Researcher: The target is an AraC-type DNA-binding protein, or possibly one domain of it: MCHPALKEALTFARHLEDLARLRRVRDRLDREYALPLDVEALARGVRMPAGLLSRQFLLAYGQAPHGYLTARRIERAVAILCRGGPGAPGVAEIRSAVGCPSPETFGARFTAVVGVPPGVYRRQAARGGADLPPDDAGQVPGPVRNREARLPEPRLA

The starting minibinder is: MKMTKQDLLNIAKQAAKSAKAEGASDEAIDELAKVFLRIARLLFGDDPEIEEELRKIFKEYKKQ

Predicted starting complex, target first:
Amino acid sequence: MCHPALKEALTFARHLEDLARLRRVRDRLDREYALPLDVEALARGVRMPAGLLSRQFLLAYGQAPHGYLTARRIERAVAILCRGGPGAPGVAEIRSAVGCPSPETFGARFTAVVGVPPGVYRRQAARGGADLPPDDAGQVPGPVRNREARLPEPRLA
Amino acid sequence: MKMTKQDLLNIAKQAAKSAKAEGASDEAIDELAKVFLRIARLLFGDDPEIEEELRKIFKEYKKQ
């Protein structure tokens, strides 16, 4: 590092590169939410150490990758349950469709978000009434509403 | 805020200009260019137009 302005430019560019890597990871989690999470594979795919990926993802999006993924899966499960109707999938089918391998974890996370267990919610939706408070479905600690990482400002004075 | 292609080009120009003004070698300018090319690929995929524009920017600030 022989020049202060060059060093600052490289530092800024590398921060920007890391933000771009985090965006790719987020986009992949949004697209592939039903697949098993492999943080090491995600990290390799963007050439970032897994520990750094997790920390930087938390800073940029408000949750570590695992928490982000879980919130995404519950959001999708609620959306499926809300549609209802003849031939609507059961709770076990919905859990499998959104990629949750543990019925206990799925039930607990769903209940924390919605306020009732998934089976109870399904039965209430089947009767055609929305007895649940509307905001329970949106209370999952989820990603930042703005899903783009903040644009870095240049520090090249 | 979402970074546009023009935003990336403007940032690249600013970085190259600052490095050149400090007397950065051609090799250092090439290293900086490589970082910006990786950023473009990450943000916009394989887009030959923005890659060419980035290369033009950094070539302008090299001595040769």

Modeller: All structures and binding effects here are a model's predictions, plausible guesses rather than measurements.

Researcher: Leu43, in the binder's second helix, packs against target Ala20. With L43Y, does the binder hold on any differently?

Modeller: Yes, it is predicted to lose hold badly, with no reliable placement on the target. Tyrosine's long, polar-tipped ring probably fits poorly where leucine sits.

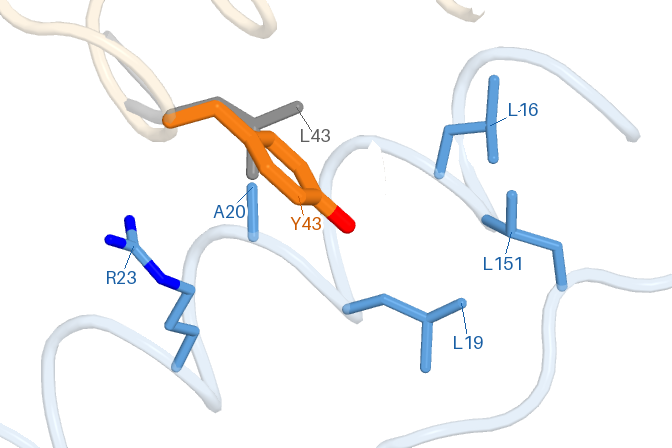
L43Y near target Leu16, Leu19, Ala20, Arg23 and Leu151, with the old side chain gray, the new one orange and target residues blue. In every panel, a dashed line is a polar contact in that particular model; the description keeps to bonds found in a majority of the models.

Researcher: Ala28, in the same helix, contacts target Leu6. Is A28D worth pursuing?

Modeller: Yes, it is predicted to bind better and becomes the template, the design we build on and compare against. Asp28 still contacts Leu6, so the contacts don't explain the gain. Aspartate often stabilizes the start of a helix, which may matter here.

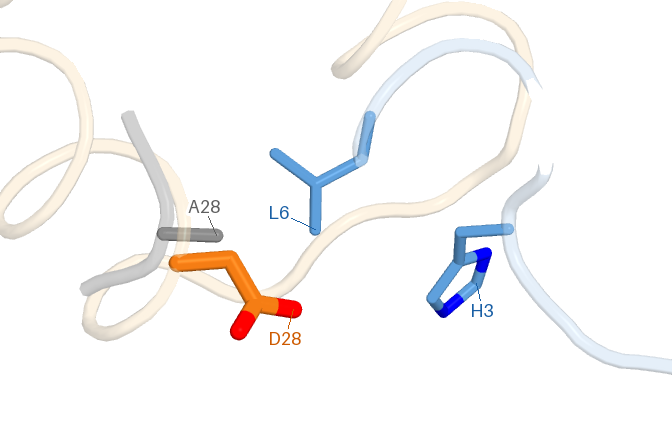
A28D beside target His3 and Leu6.

Researcher: Binder Leu42 lies against target Ala20, Arg21 and Arg24. Tell me plainly whether L42Y helps or harms.

Modeller: It harms predicted binding severely, leaving no trustworthy pose. Leucine probably nestles between the alanine and the arginines' hydrocarbon stems in a way a rigid ring cannot.

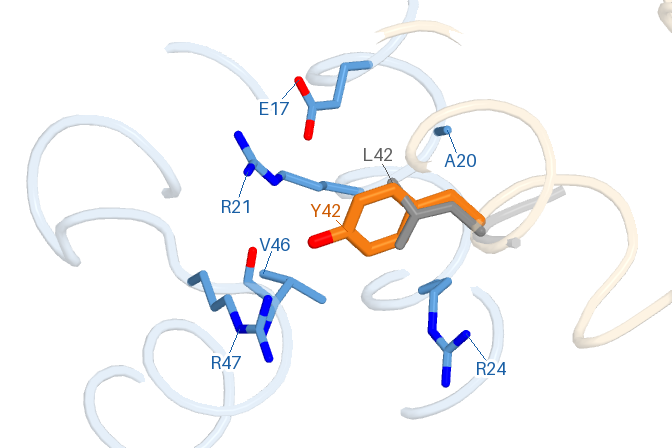
L42Y overlaid on the template's pose, near target Ala20, Arg21 and Arg24.

Researcher: Glu22, in the binder's first helix, contacts target His3, Pro4 and Ala5. Its backbone hydrogen-bonds to His3, and its side chain to the backbone of Ala5 and Leu6. Does E22L gain or lose affinity?

Modeller: It loses a great deal of predicted affinity, and the complex becomes uncertain. Glutamate appears to cap the exposed backbone NH groups at the start of the target's helix, and leucine's side chain cannot accept those hydrogen bonds.

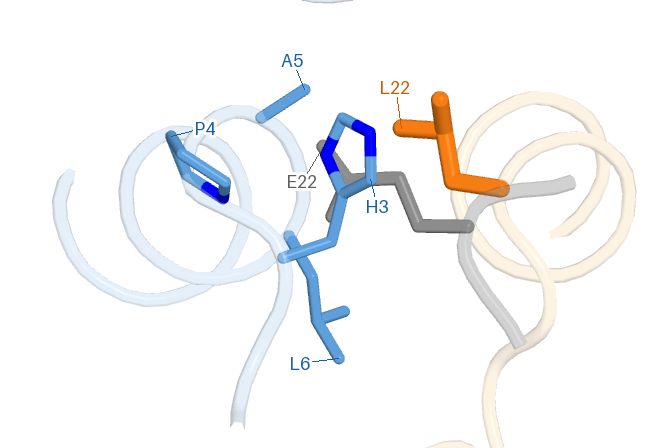
E22L beside target His3, Pro4, Ala5 and Leu6.

Researcher: If E22M replaces that same capping glutamate, does the hold change?

Modeller: Yes, the modelled hold is far weaker, without a dependable pose. Methionine offers similar reach and flexibility, but its sulfur is presumably a poor substitute for a carboxylate.

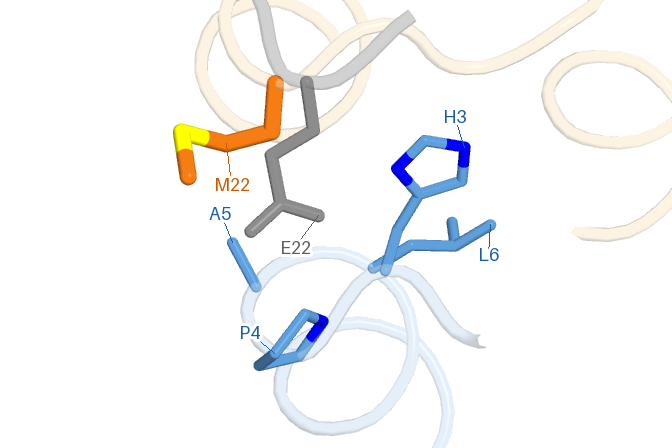
E22M with target residues His3 through Leu6.

Researcher: Back at binder Leu42, against target Ala20 and the two arginines, is L42I worth pursuing?

Modeller: No, it is expected to bind much worse, and its position on the target is unresolved. Isoleucine matches leucine's size but branches nearer the backbone. Together with tyrosine, this suggests that shape matters here as well as hydrophobicity.

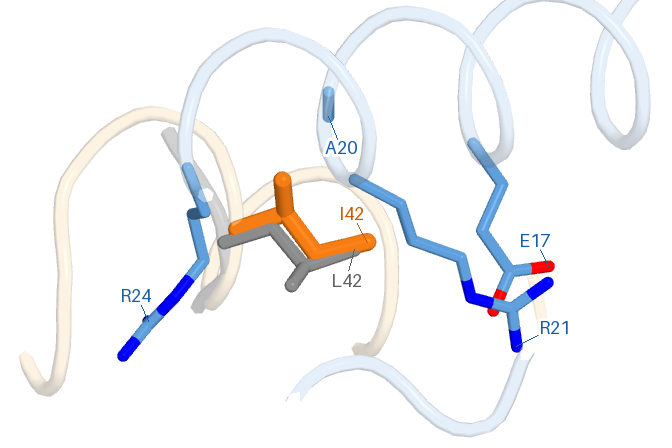
L42I overlaid on the template's pose, with target Glu17, Ala20, Arg21 and Arg24.

Researcher: Binder Ala24, in a loop, grazes target His3 and Leu6, while Ile39 in the second helix packs against Ala13, Leu16 and Glu17. Do A24S and I39T together help or harm?

Modeller: They harm predicted binding greatly. Ser24 grazes the same residues, while Thr39 keeps Leu16 and Glu17 but loses Ala13. Elsewhere, binder Met1 loses target Leu19 and its backbone hydrogen bond to Glu148, and binder Glu31 leaves target Leu10. A smaller, polar residue in the hydrophobic center is a plausible cause, but neither substitution is tested alone.

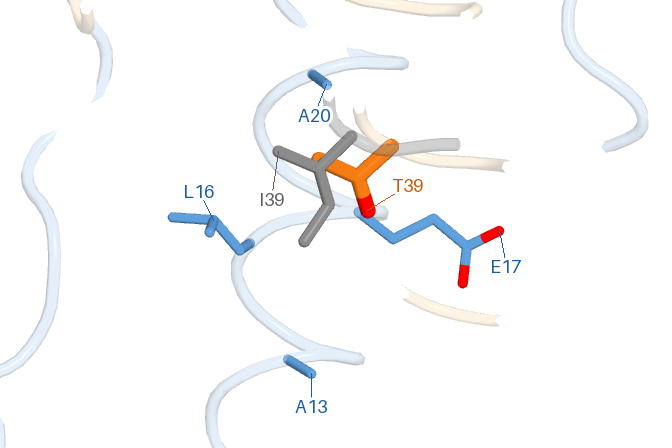
I39T near target Ala13, Leu16, Glu17 and Ala20.

Researcher: E22W with I39V changes both the capping glutamate and that central isoleucine. Does the pair gain or lose affinity?

Modeller: Computed affinity drops sharply, and no convincing complex emerges. Tryptophan cannot reproduce the cap, and valine may leave a gap. Losing Glu22 could be enough, so this says little about valine.

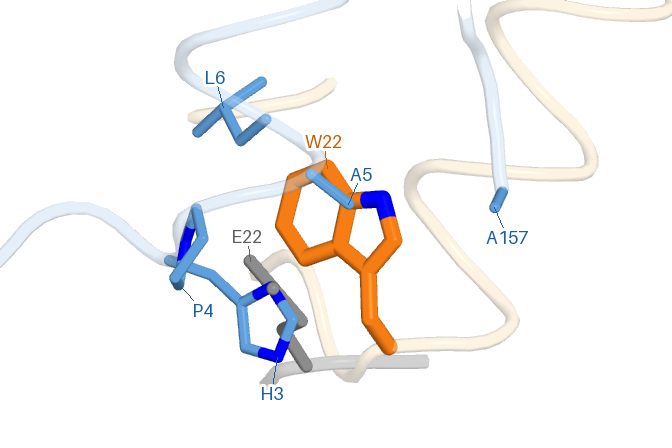
E22W near target His3, Pro4, Ala5 and Leu6.

Researcher: Does E22I, at the same hydrogen-bonding position by target Ala5 and Leu6, alter the binder's grip?

Modeller: Yes, the predicted grip is much poorer, with no settled arrangement. Another hydrophobic side chain likely leaves those backbone groups without a partner.

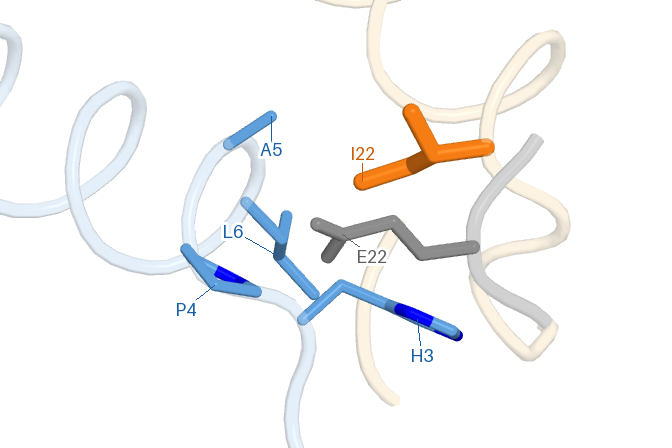
E22I alongside target His3 through Leu6.

Researcher: Is E22Q worth pursuing, with an amide replacing the carboxylate that meets the target's backbone?

Modeller: No, it is predicted to bind far worse and cannot be placed reliably. Glutamine has nearly the same shape and can accept hydrogen bonds, so the charge itself probably matters. A carboxylate offers two acceptor oxygens and complements the partial positive charge at a helix's start.

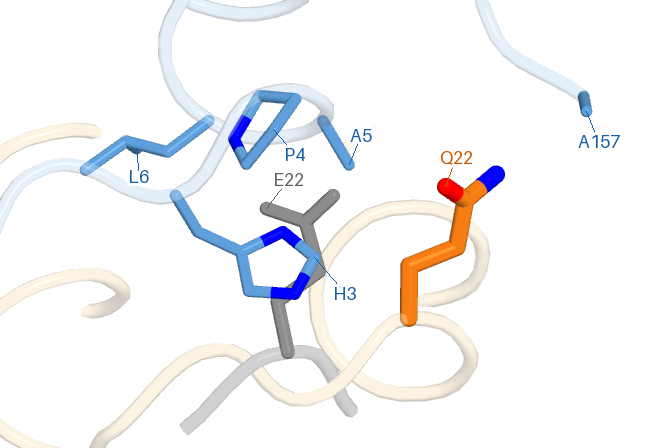
E22Q next to target His3, Pro4, Ala5 and Leu6.

Researcher: Met3, in the binder's N-terminal loop, rests on target Leu16 and Leu151. Does M3L help or harm?

Modeller: Neither, really. Predicted binding is about the same, so the template keeps methionine. Leu3 only brushes target Arg23 and Leu151, suggesting that close packing here is dispensable.

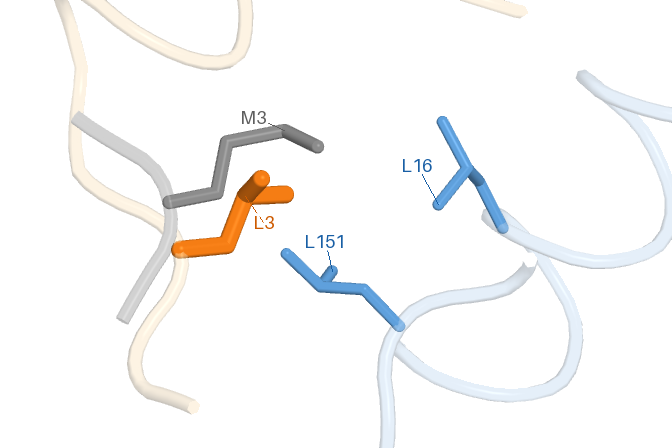
M3L with target Leu16 and Leu151.

Researcher: E22A trims the glutamate at the start of the target's helix to a methyl group. Does it gain or lose affinity?

Modeller: It loses heavily in the predictions, again with no credible pose. Alanine is too small for crowding to be a likely cause, which points to the missing carboxylate in all these substitutions.

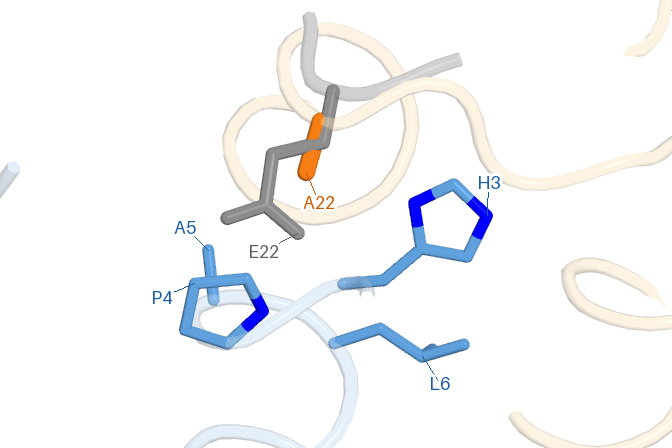
E22A overlaid on the template's pose, beside target His3 through Leu6.

Researcher: Lys2, in the binder's N-terminal loop, leans on target Glu148. With K2N, does the binder hold on differently?

Modeller: Yes, it is predicted to hold on better, and this becomes the template. Asn2 makes only glancing contact with target Arg23 and Glu148, which doesn't account for the improvement. Removing a positive charge near Arg23 might contribute.

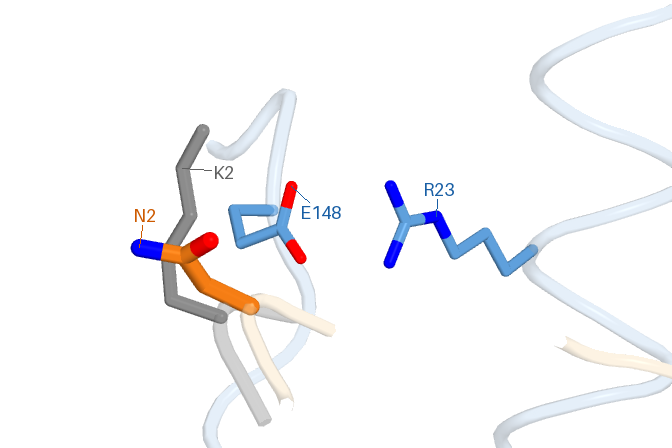
K2N near target Arg23 and Glu148.

Researcher: Binder Met1 packs against target Leu16, Leu19 and Leu151, and its backbone hydrogen-bonds to Arg23 and Glu148. Ala19, in the binder's first helix, touches target Leu6. Is M1L with A19V worth pursuing?

Modeller: Yes, modelled binding improves, and both join the template. Leu1 keeps methionine's contacts, adds target Ala20 and forms a backbone-to-backbone hydrogen bond with Ala149. Val19 stays on Leu6. Binder Leu43 also reaches target Arg23, while Glu22 loses its backbone bond to His3 but keeps the cap. Leucine may seat the terminus more snugly, or valine may cover Leu6 better; their contributions can't be separated.

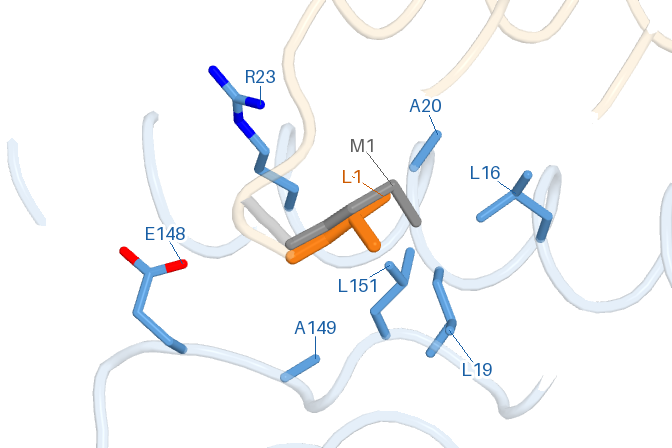
M1L among target Leu16, Leu19, Ala20, Arg23, Glu148, Ala149 and Leu151.

Researcher: Gln14, in the binder's first helix, skims target Leu156. Arg38, in the second, forms a salt bridge with target Glu17 but lies near the like-charged Arg21. Do Q14F and R38I together help or harm?

Modeller: They harm predicted binding, so the template stays. Phe14 packs against target Leu156 and Ala157. Ile38 still touches Glu17 without the salt bridge, and binder Leu43 loses target Arg23. The lost charge pair may outweigh the added packing, though either substitution could be responsible.

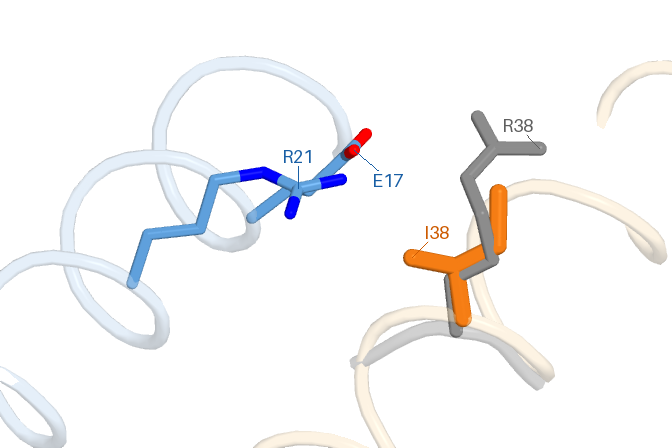
R38I beside target Glu17 and Arg21.

Researcher: Leu32, in the binder's second helix, sits against target Ala9 and Leu10. Does L32W gain or lose affinity?

Modeller: It is expected to lose a lot, with no well-defined complex. Tryptophan is probably too bulky where the helices meet so closely.

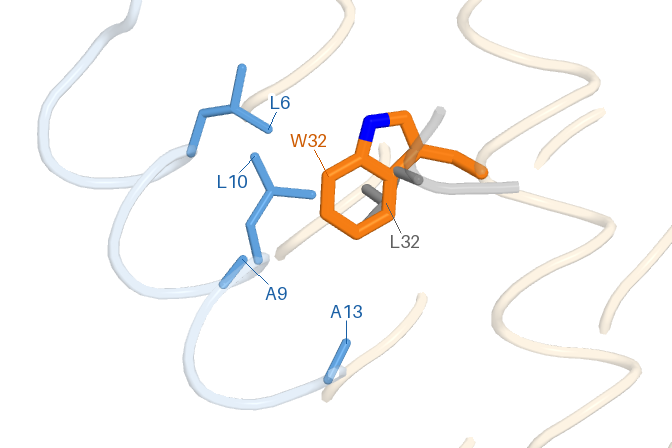
L32W near target Leu6, Ala9, Leu10 and Ala13.

Researcher: Glu52, in the binder's third helix, has no lasting contact with the target. Does E52R change the hold?

Modeller: Not really; the prediction is about the same, and the template keeps glutamate. Arg52 also stays clear of the target, which probably explains why reversing the charge matters little.

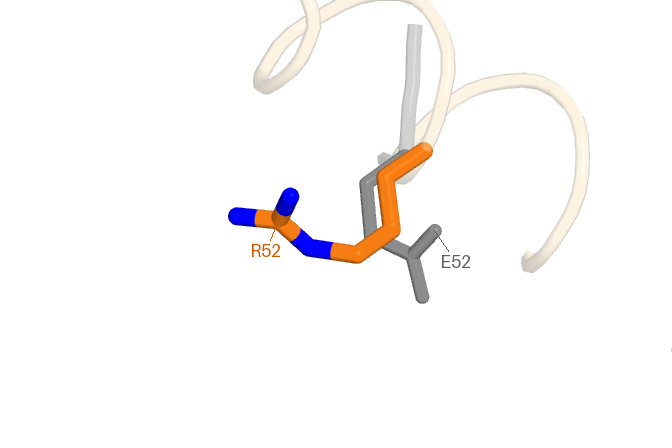
E52R, with no target residue close enough to draw.

Researcher: Which design comes out best overall?

Modeller: The one carrying M1L, K2N, A19V and A28D. It has a confidently modelled interface and is predicted to bind far better than the start.

Its sequence is: LNMTKQDLLNIAKQAAKSVKAEGASDEDIDELAKVFLRIARLLFGDDPEIEEELRKIFKEYKKQ

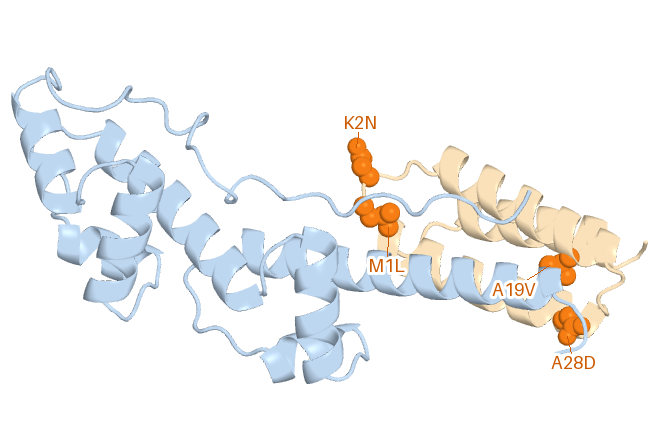
The final complex, with the target pale blue, the binder pale orange and side chains that differ from the start as orange spheres.

Researcher: What does this target want from a binder?

Modeller: The predictions favor a closely fitted hydrophobic face along the target's alanine-rich helix. Binder Leu32, Val35, Phe36, Ile39, Leu42 and Leu43 cover the stretch from target Ala9 to Arg24. Avoid larger aromatics at binder positions 32, 42 and 43, and isoleucine at 42. Keeping Ile39 is prudent, though it is only ever changed in pairs.

At one end, the clearest preference is for binder Glu22 capping the target's backbone at Ala5 and Leu6; even glutamine fails to replace it. Nearby, Asp28 is favored. At the other end, the predictions favor Asn2 and, together with Val19, a Leu1 tucked between the target's helix and its loop around Ala149 and Leu151.

Along the edge, the best design pairs binder Arg38 with target Glu17 and binder Glu31 with target Arg14, though neither salt bridge is tested in isolation. Binder positions 3 and 52 tolerate the substitutions tried, without predicted benefit.